The target is a DNA-binding transcriptional regulator of the MerR family, or possibly one domain of it.

Target sequence: MLIGEFARRAGLSQDTVRFYVRKGLLAPQSGARGGRNPYQIFSERDMSTALMIRFAQSLGMPLREIAAIASELLREGLSAEREIAIIDTQVARLEQKAAELAKLLDYLHAKRNWMARGKPGDEPRFSGDDLCLTEIATPASSRATVMATEEDQGA

Its site is largely helical, with nonpolar residues such as M52, F55, I66 and L74 alongside the charged R45 and E83. The binder is a 69-residue helical minibinder.

Starting sequence: DPRVEAALALQRDWLRAAQEALDDGDRDAAAGLAGMYAFAQFFFESHLRDNPEGRRLMQEIREVYRQAQ

This is the structural model for those sequences.
Amino acid sequence: MLIGEFARRAGLSQDTVRFYVRKGLLAPQSGARGGRNPYQIFSERDMSTALMIRFAQSLGMPLREIAAIASELLREGLSAEREIAIIDTQVARLEQKAAELAKLLDYLHAKRNWMARGKPGDEPRFSGDDLCLTEIATPASSRATVMATEEDQGA
Amino acid sequence: DPRVEAALALQRDWLRAAQEALDDGDRDAAAGLAGMYAFAQFFFESHLRDNPEGRRLMQEIREVYRQAQ
């Protein structure tokens, strides 16, 4: 499939796809047509790779940690204890994210109820102050484009 | 089992791509493809470690990785 369809199906920007190709994480075949600039043809293997990277990033696992686990498995293998420890780390990350989401939901429920009652008294505040809202407003374009690659600089 | 066969087919293609990169002298790409293979098997296809072809493919990808070092 061509880069446009690949990016849409993978849930990635075309810039992110091109970045993964440059990093060697994706290996599309070149298509050539009578002296034209070649175009890239992405495979099901490329799709699987892109989805695995997105999965790992959803867990909060940087690409360098992916590389470290892969290197350990390829060089020595993983003991059962080490495998469990890797999973335990991911569970802990997800538990932390779930607790943060629960706090956001509690805030939104309180704010919705306060509005529905005609705004009696003090407006509900998110756990903390305006600094929490500033953190949420961190530039998403910078994070979406670069965050995965900087975290993939591991061993 | 059709799911097992689909997973093995994808892993055979992965090994082919890693070997081609190694043959072309692109050691970084060979190591990267081998790494993604290993990561995929750990998280998504760990049952293939009990499959005879799955074990054989893993040994072959480890050799590609070793030669890429």
């Amino acid at each position: 499939m061509l880069i446009g369809e690949f990016a849409r199906r993978a849930g990635l920007s075309q810039d992110t796809v091109r970045f993964y190709v440059r990093k060697g994480l994706l290996a599309p075949q070149s298509g050539a047509r009578g002296g034209r600039n070649p175009y890239q043809i992405f495979s099901e293997r490329d799709m699987s790779t892109a989805l695995m990277i997105r999965f790992a990033q959803s867990l909060g696992m940087p690409l360098r940690e992916i590389a470290a686990i892969a290197s350990e498995l390829l060089r020595e293998g993983l003991s059962a204890e080490r495998e469990i420890a890797i999973i335990d780390t991911q569970v802990a990350r997800l538990e932390q994210k779930a607790a943060e989401l629960a706090k956001l939901l509690d805030y939104l429920h309180a704010k919705r109820n306060w509005m529905a009652r005609g705004k009696p008294g003090d407006e509900p505040r998110f756990s903390g102050d305006d600094l929490c809202l500033t953190e949420i407003a961190t530039p998403a374009s910078s994070r979406a484009t670069v965050m995965a690659t900087e975290e993939d600089q591991g061993a | 089992d059709p799911r097992v066969e689909a997973a093995l087919a994808l892993q055979r293609d992965w090994l082919r791509a890693a070997q081609e990169a190694l043959d072309d002298g692109d050691r970084d790409a060979a190591a990267g493809l081998a790494g993604m293979y290993a990561f995929a098997q750990f998280f998504f296809e760990s049952h293939l470690r009990d499959n005879p072809e799955g074990r054989r493919l893993m040994q072959e990808i480890r050799e590609v990785y070793r030669q890429a070092q």

All structures here are predicted, and each change is judged by a calculation on the modelled interface, with nothing measured. Changes are always made to the binder.

## Position 42

Q: What does F42Y do to the starting design?

A: It is strongly disfavored by the calculation. F42 lies against the target's L78, E83, I86 and I87. Tyrosine hydrogen-bonds to E83 and reaches L73, but leaves both isoleucines, suggesting that a hydroxyl fits this mostly greasy patch poorly.

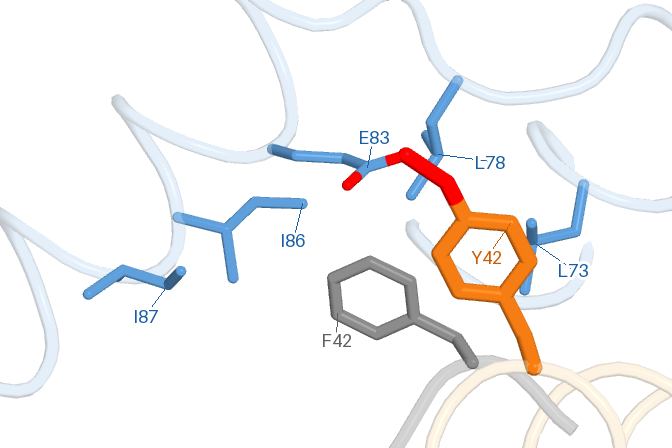
F42Y near target L78, E83, I86 and I87, with the old side chain gray, the new one orange and target residues blue. Each close-up shows one of several predicted models, with close polar atoms joined by dashes; the discussion ignores those that don't recur across predictions.

## Positions 44 and 65

Q: How does F44V/Y65Q fare?

A: The calculation strongly disfavors it. F44 had touched the target's M52 and F55, and Y65 its S71, L74 and R75. With both rings gone, the binder cannot be placed reliably, and the blame cannot be divided.

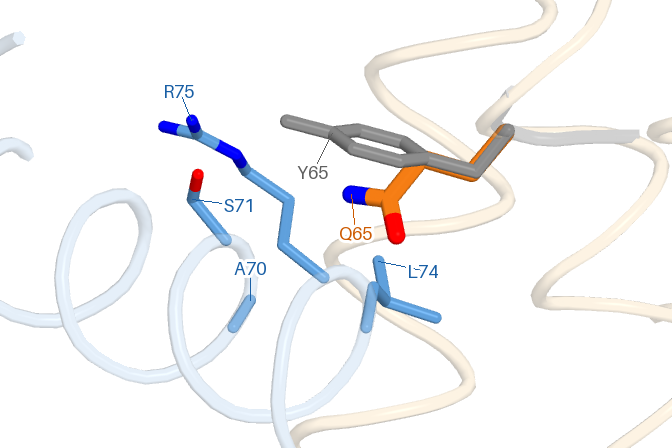
Y65Q, laid onto the earlier design's pose, near target S71, L74 and R75.

## Position 65

Q: And Y65M alone?

A: This candidate is heavily disfavored. In helix 3, methionine retains the target's L74 but gives up R75 and the hydrogen bond to S71. Tyrosine's pairing of a broad ring with a hydroxyl probably matters here.

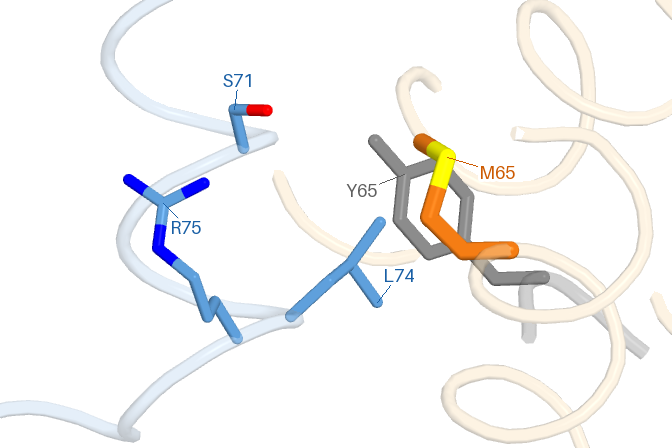
Y65M beside target S71, L74 and R75.

## Positions 36 and 44

Q: What comes of M36I/F44D?

A: The pair is strongly disfavored. I36 keeps the target's T49 but trades M52 for L25, while D44 finds no lasting partner. A carboxylate likely suits the nonpolar M52 and F55 badly, though either change could be responsible.

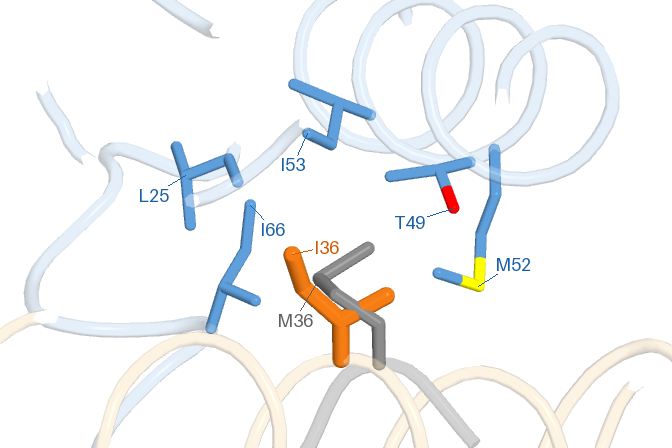
M36I among target L25, T49, M52 and I53.

## Position 34

Q: What is the effect of A34Y?

A: The calculation disfavors it by a wide margin. A34 only grazes the target's L74, and with tyrosine no dependable arrangement emerges. Crowding is possible, but the contacts cannot establish it.

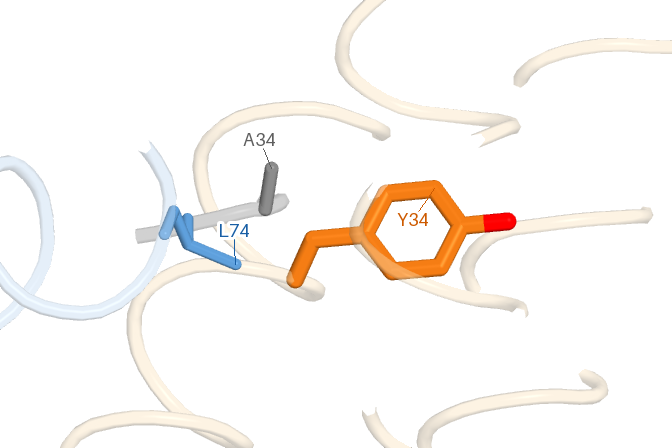
A34Y next to target L74.

## Position 38

Q: How is A38W received?

A: It is sharply disfavored. The small A38 nestles against the target's A70, L73 and L74. Tryptophan leaves the binder's placement uncertain, presumably because its double ring cannot fit where helix 2 runs so close.

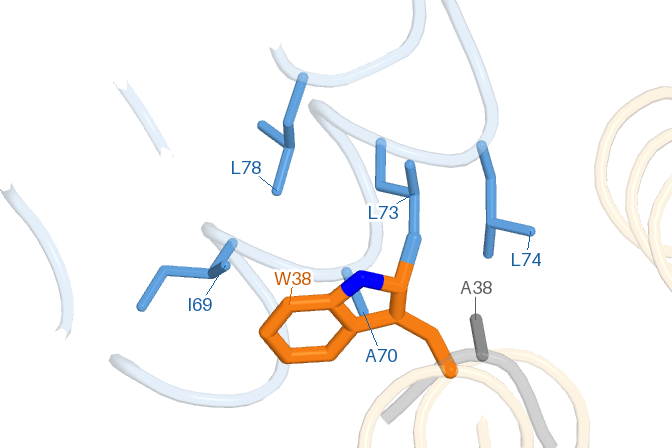
A38W facing target A70, L73 and L74.

## Position 44

Q: What happens with F44H?

A: The calculation disfavors it. Histidine holds neither of phenylalanine's target partners, M52 and F55. Its smaller, more polar ring appears a poor match for them.

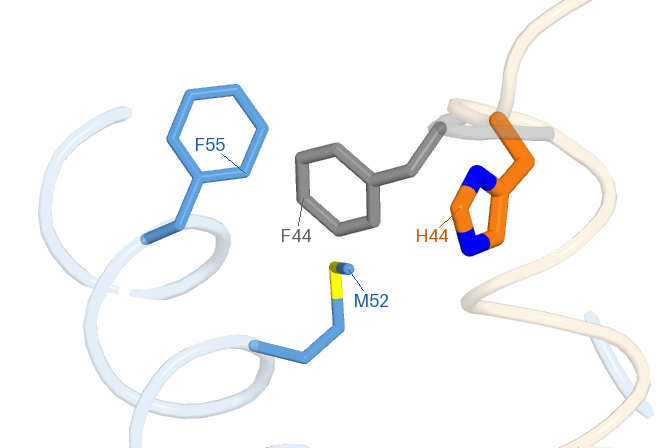
F44H beside target M52 and F55.

## Position 44 again

Q: What about F44M?

A: It too is disfavored. Methionine keeps the target's F55 but loses M52. Taken with histidine, this suggests a need for both nonpolar character and the breadth to span the two residues.

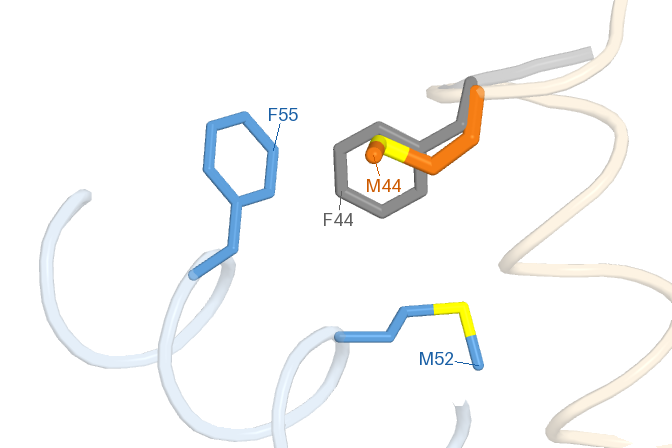
F44M beside target M52 and F55.

## Position 28

Q: Where does D28L leave the design?

A: It is favored by the calculation and becomes the running best. D28, early in helix 2, had no consistent partner, whereas leucine rests against the target's K23, plausibly along its hydrocarbon stem. Binder F39 and F42 also gain I69, although F42 loses I87 and F43 loses M61.

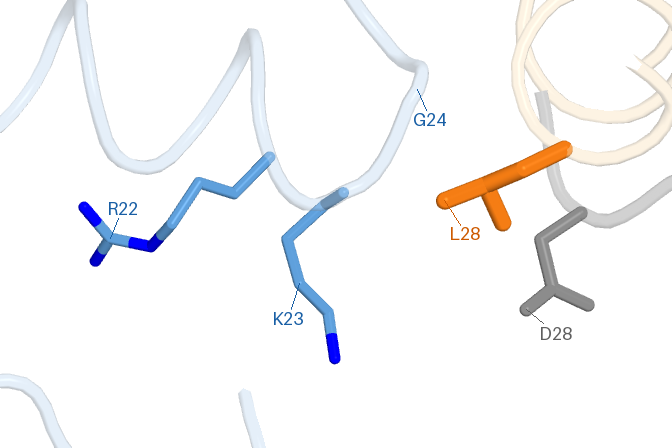
D28L near target R22, K23 and G24.

## Position 35

Q: With L28 in place, what does G35E do?

A: The calculation favors it, and it is carried forward. Glycine only brushed the target's A70 and L74; glutamate settles against A70, with no salt bridge. Binder F42 regains I87 as F39 loses I69. The benefit may come from added contact or from replacing a flexible glycine within a helix.

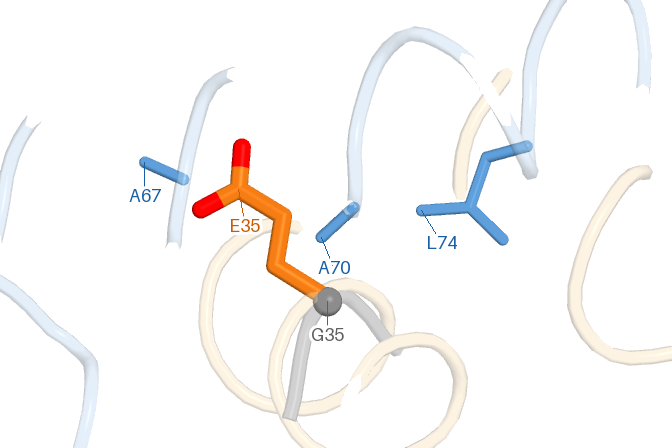
G35E near target A67, A70 and L74.

## Positions 14 and 29

Q: How does W14Y/A29Q compare?

A: The pair is favored and joins L28 and E35 in the running best. In helix 1, W14 lay against the target's R45 and M52. Tyrosine drops M52 but hydrogen-bonds to T49 and the R45 backbone. Where A29 merely skimmed G24, glutamine touches G24 and A27 and hydrogen-bonds to the backbone of G24 and L26. These bonds may explain the gain, but neither change is tested alone.

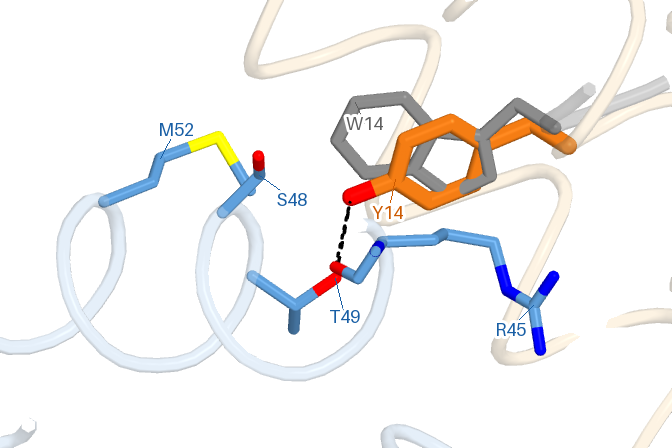
W14Y among target R45, S48, T49 and M52.

## Position 35 again

Q: What follows from reversing a charge with E35K?

A: The calculation is indifferent, so E35 stays. Lysine keeps the target's A70 and adds L74, while binder Q29 loses its bond to G24. Having a side chain against A70 seems to matter more than its charge.

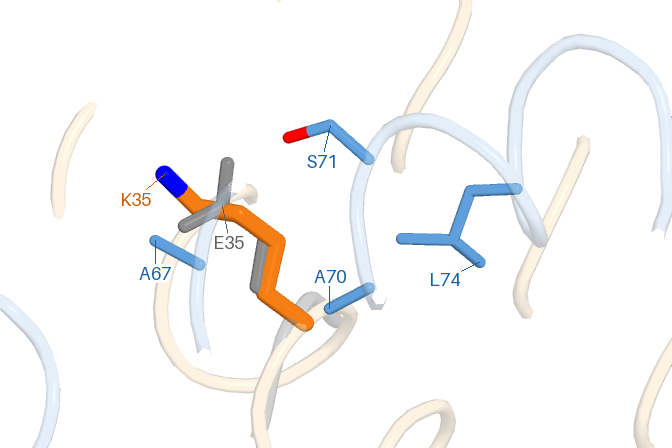
E35K near target A70, S71 and L74.

## Positions 13 and 29

Q: What is the verdict on D13Y/Q29E?

A: It is strongly disfavored, and no trustworthy complex emerges. Tyrosine cannot form D13's salt bridge with the target's R45, and glutamate lacks the amide with which Q29 can donate hydrogen bonds to the target's loop. Either loss, or both, could account for this.

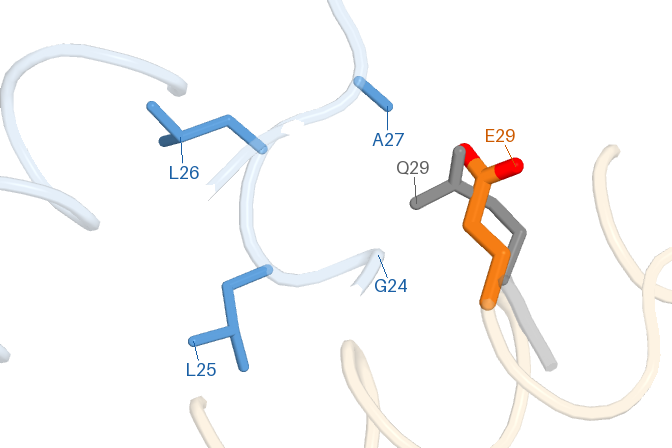
Q29E beside target G24, L25, L26 and A27.

## Position 62

Q: How does R62K turn out?

A: It is neither favored nor disfavored, and R62 remains. Arginine hydrogen-bonds to the backbone of the target's L74 and R75; lysine keeps only the side-chain contact with L74. Those bonds apparently contribute little.

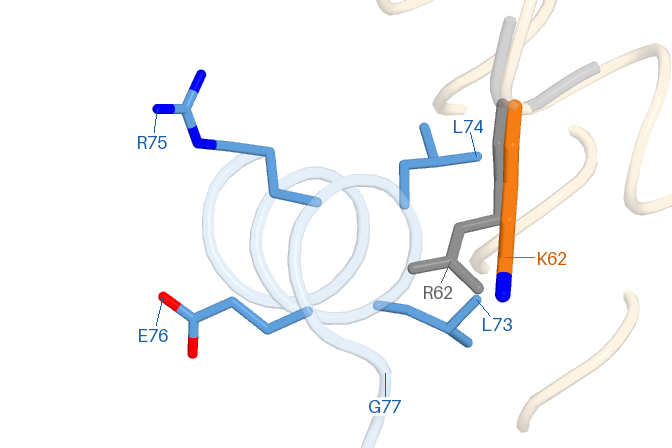
R62K near target L73, L74 and R75.

## Position 39

Q: What does F39N bring?

A: The calculation strongly disfavors it. F39 sits among the target's M52, A56, M61, I66 and I69. Asparagine retains M52 and hydrogen-bonds to the I66 backbone, but the binder shifts, and its L28 and Q29 lose K23 and G24. A small polar group probably cannot replace the ring as an anchor in this hydrophobic pocket.

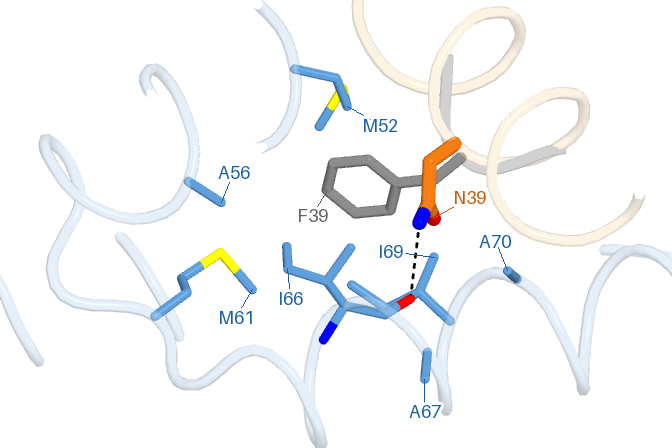
F39N among target M52, A56, M61, I66 and I69.

## Position 61

Q: How is I61F judged?

A: It comes out about even and is not kept. Both side chains make only glancing contact with the target's L74, so the ring seems to add little. Contacts elsewhere are both gained and lost.

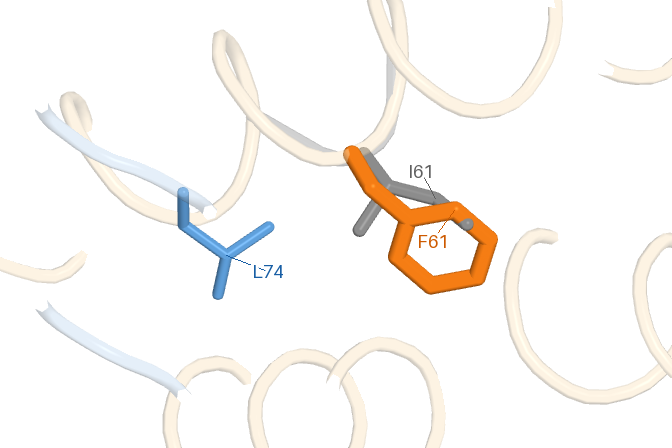
I61F near target L74.

## Positions 28 and 35

Q: What results from L28Y/E35D?

A: The calculation shows no real preference, leaving the running best unchanged. Y28 touches the target's K23 and G24 and hydrogen-bonds to the K23 backbone, while D35 keeps A70. Both positions look tolerant, though opposing effects could cancel.

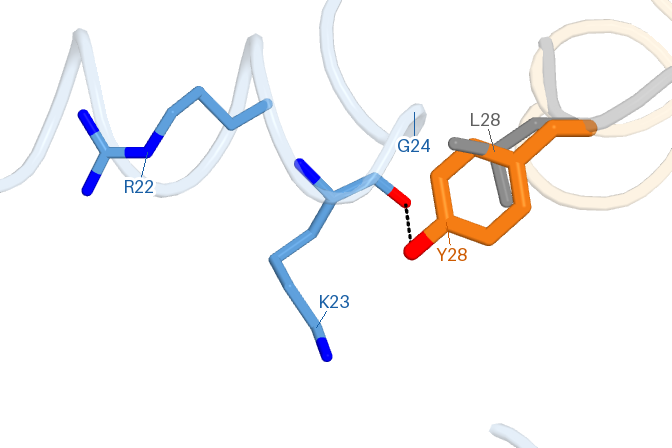
L28Y near target R22, K23 and G24.

## What this target wants

The best design carries W14Y/D28L/A29Q/G35E and is strongly favored over the start, with a confidently predicted interface.

Final sequence: DPRVEAALALQRDYLRAAQEALDDGDRLQAAGLAEMYAFAQFFFESHLRDNPEGRRLMQEIREVYRQAQ

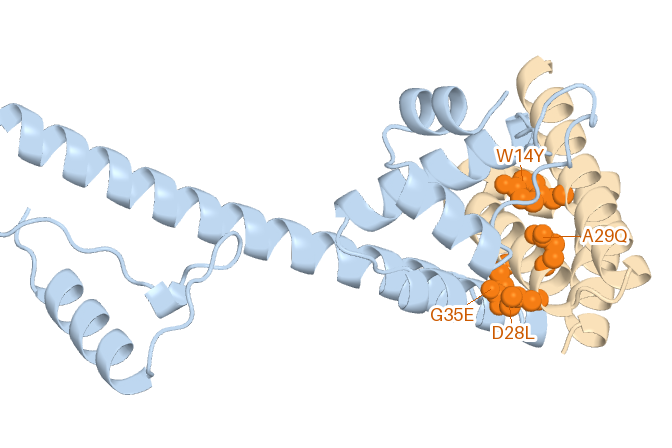
The final complex, with the target pale blue, the binder pale orange and side chains that differ from the start as orange spheres.

The predictions favor a hydrophobic core on binder helix 2: F39 in the pocket around the target's M61 and I66, F42 against I86 and I87, and F44 spanning M52 and F55. Binder M36 and F43 extend this surface, though neither is tested alone. Positions 34 and 38 do better with alanine than with a large ring, and position 65 prefers tyrosine, which reaches the target's S71 and L74.

Around that core, the predictions favor leucine over aspartate at 28, against the target's K23, and a side chain of either charge at 35, against A70. Y14 and Q29 are favored as a pair, supplying hydrogen bonds near the target's R45 and G24, and D13 keeps its salt bridge to R45. Positions 61 and 62 accept the alternatives tried.

The changes to avoid, according to the calculation, are polar groups in place of the core phenylalanines, even when they add a hydrogen bond, smaller side chains at 44 or 65, bulk at 34 or 38, and the pair D13Y/Q29E.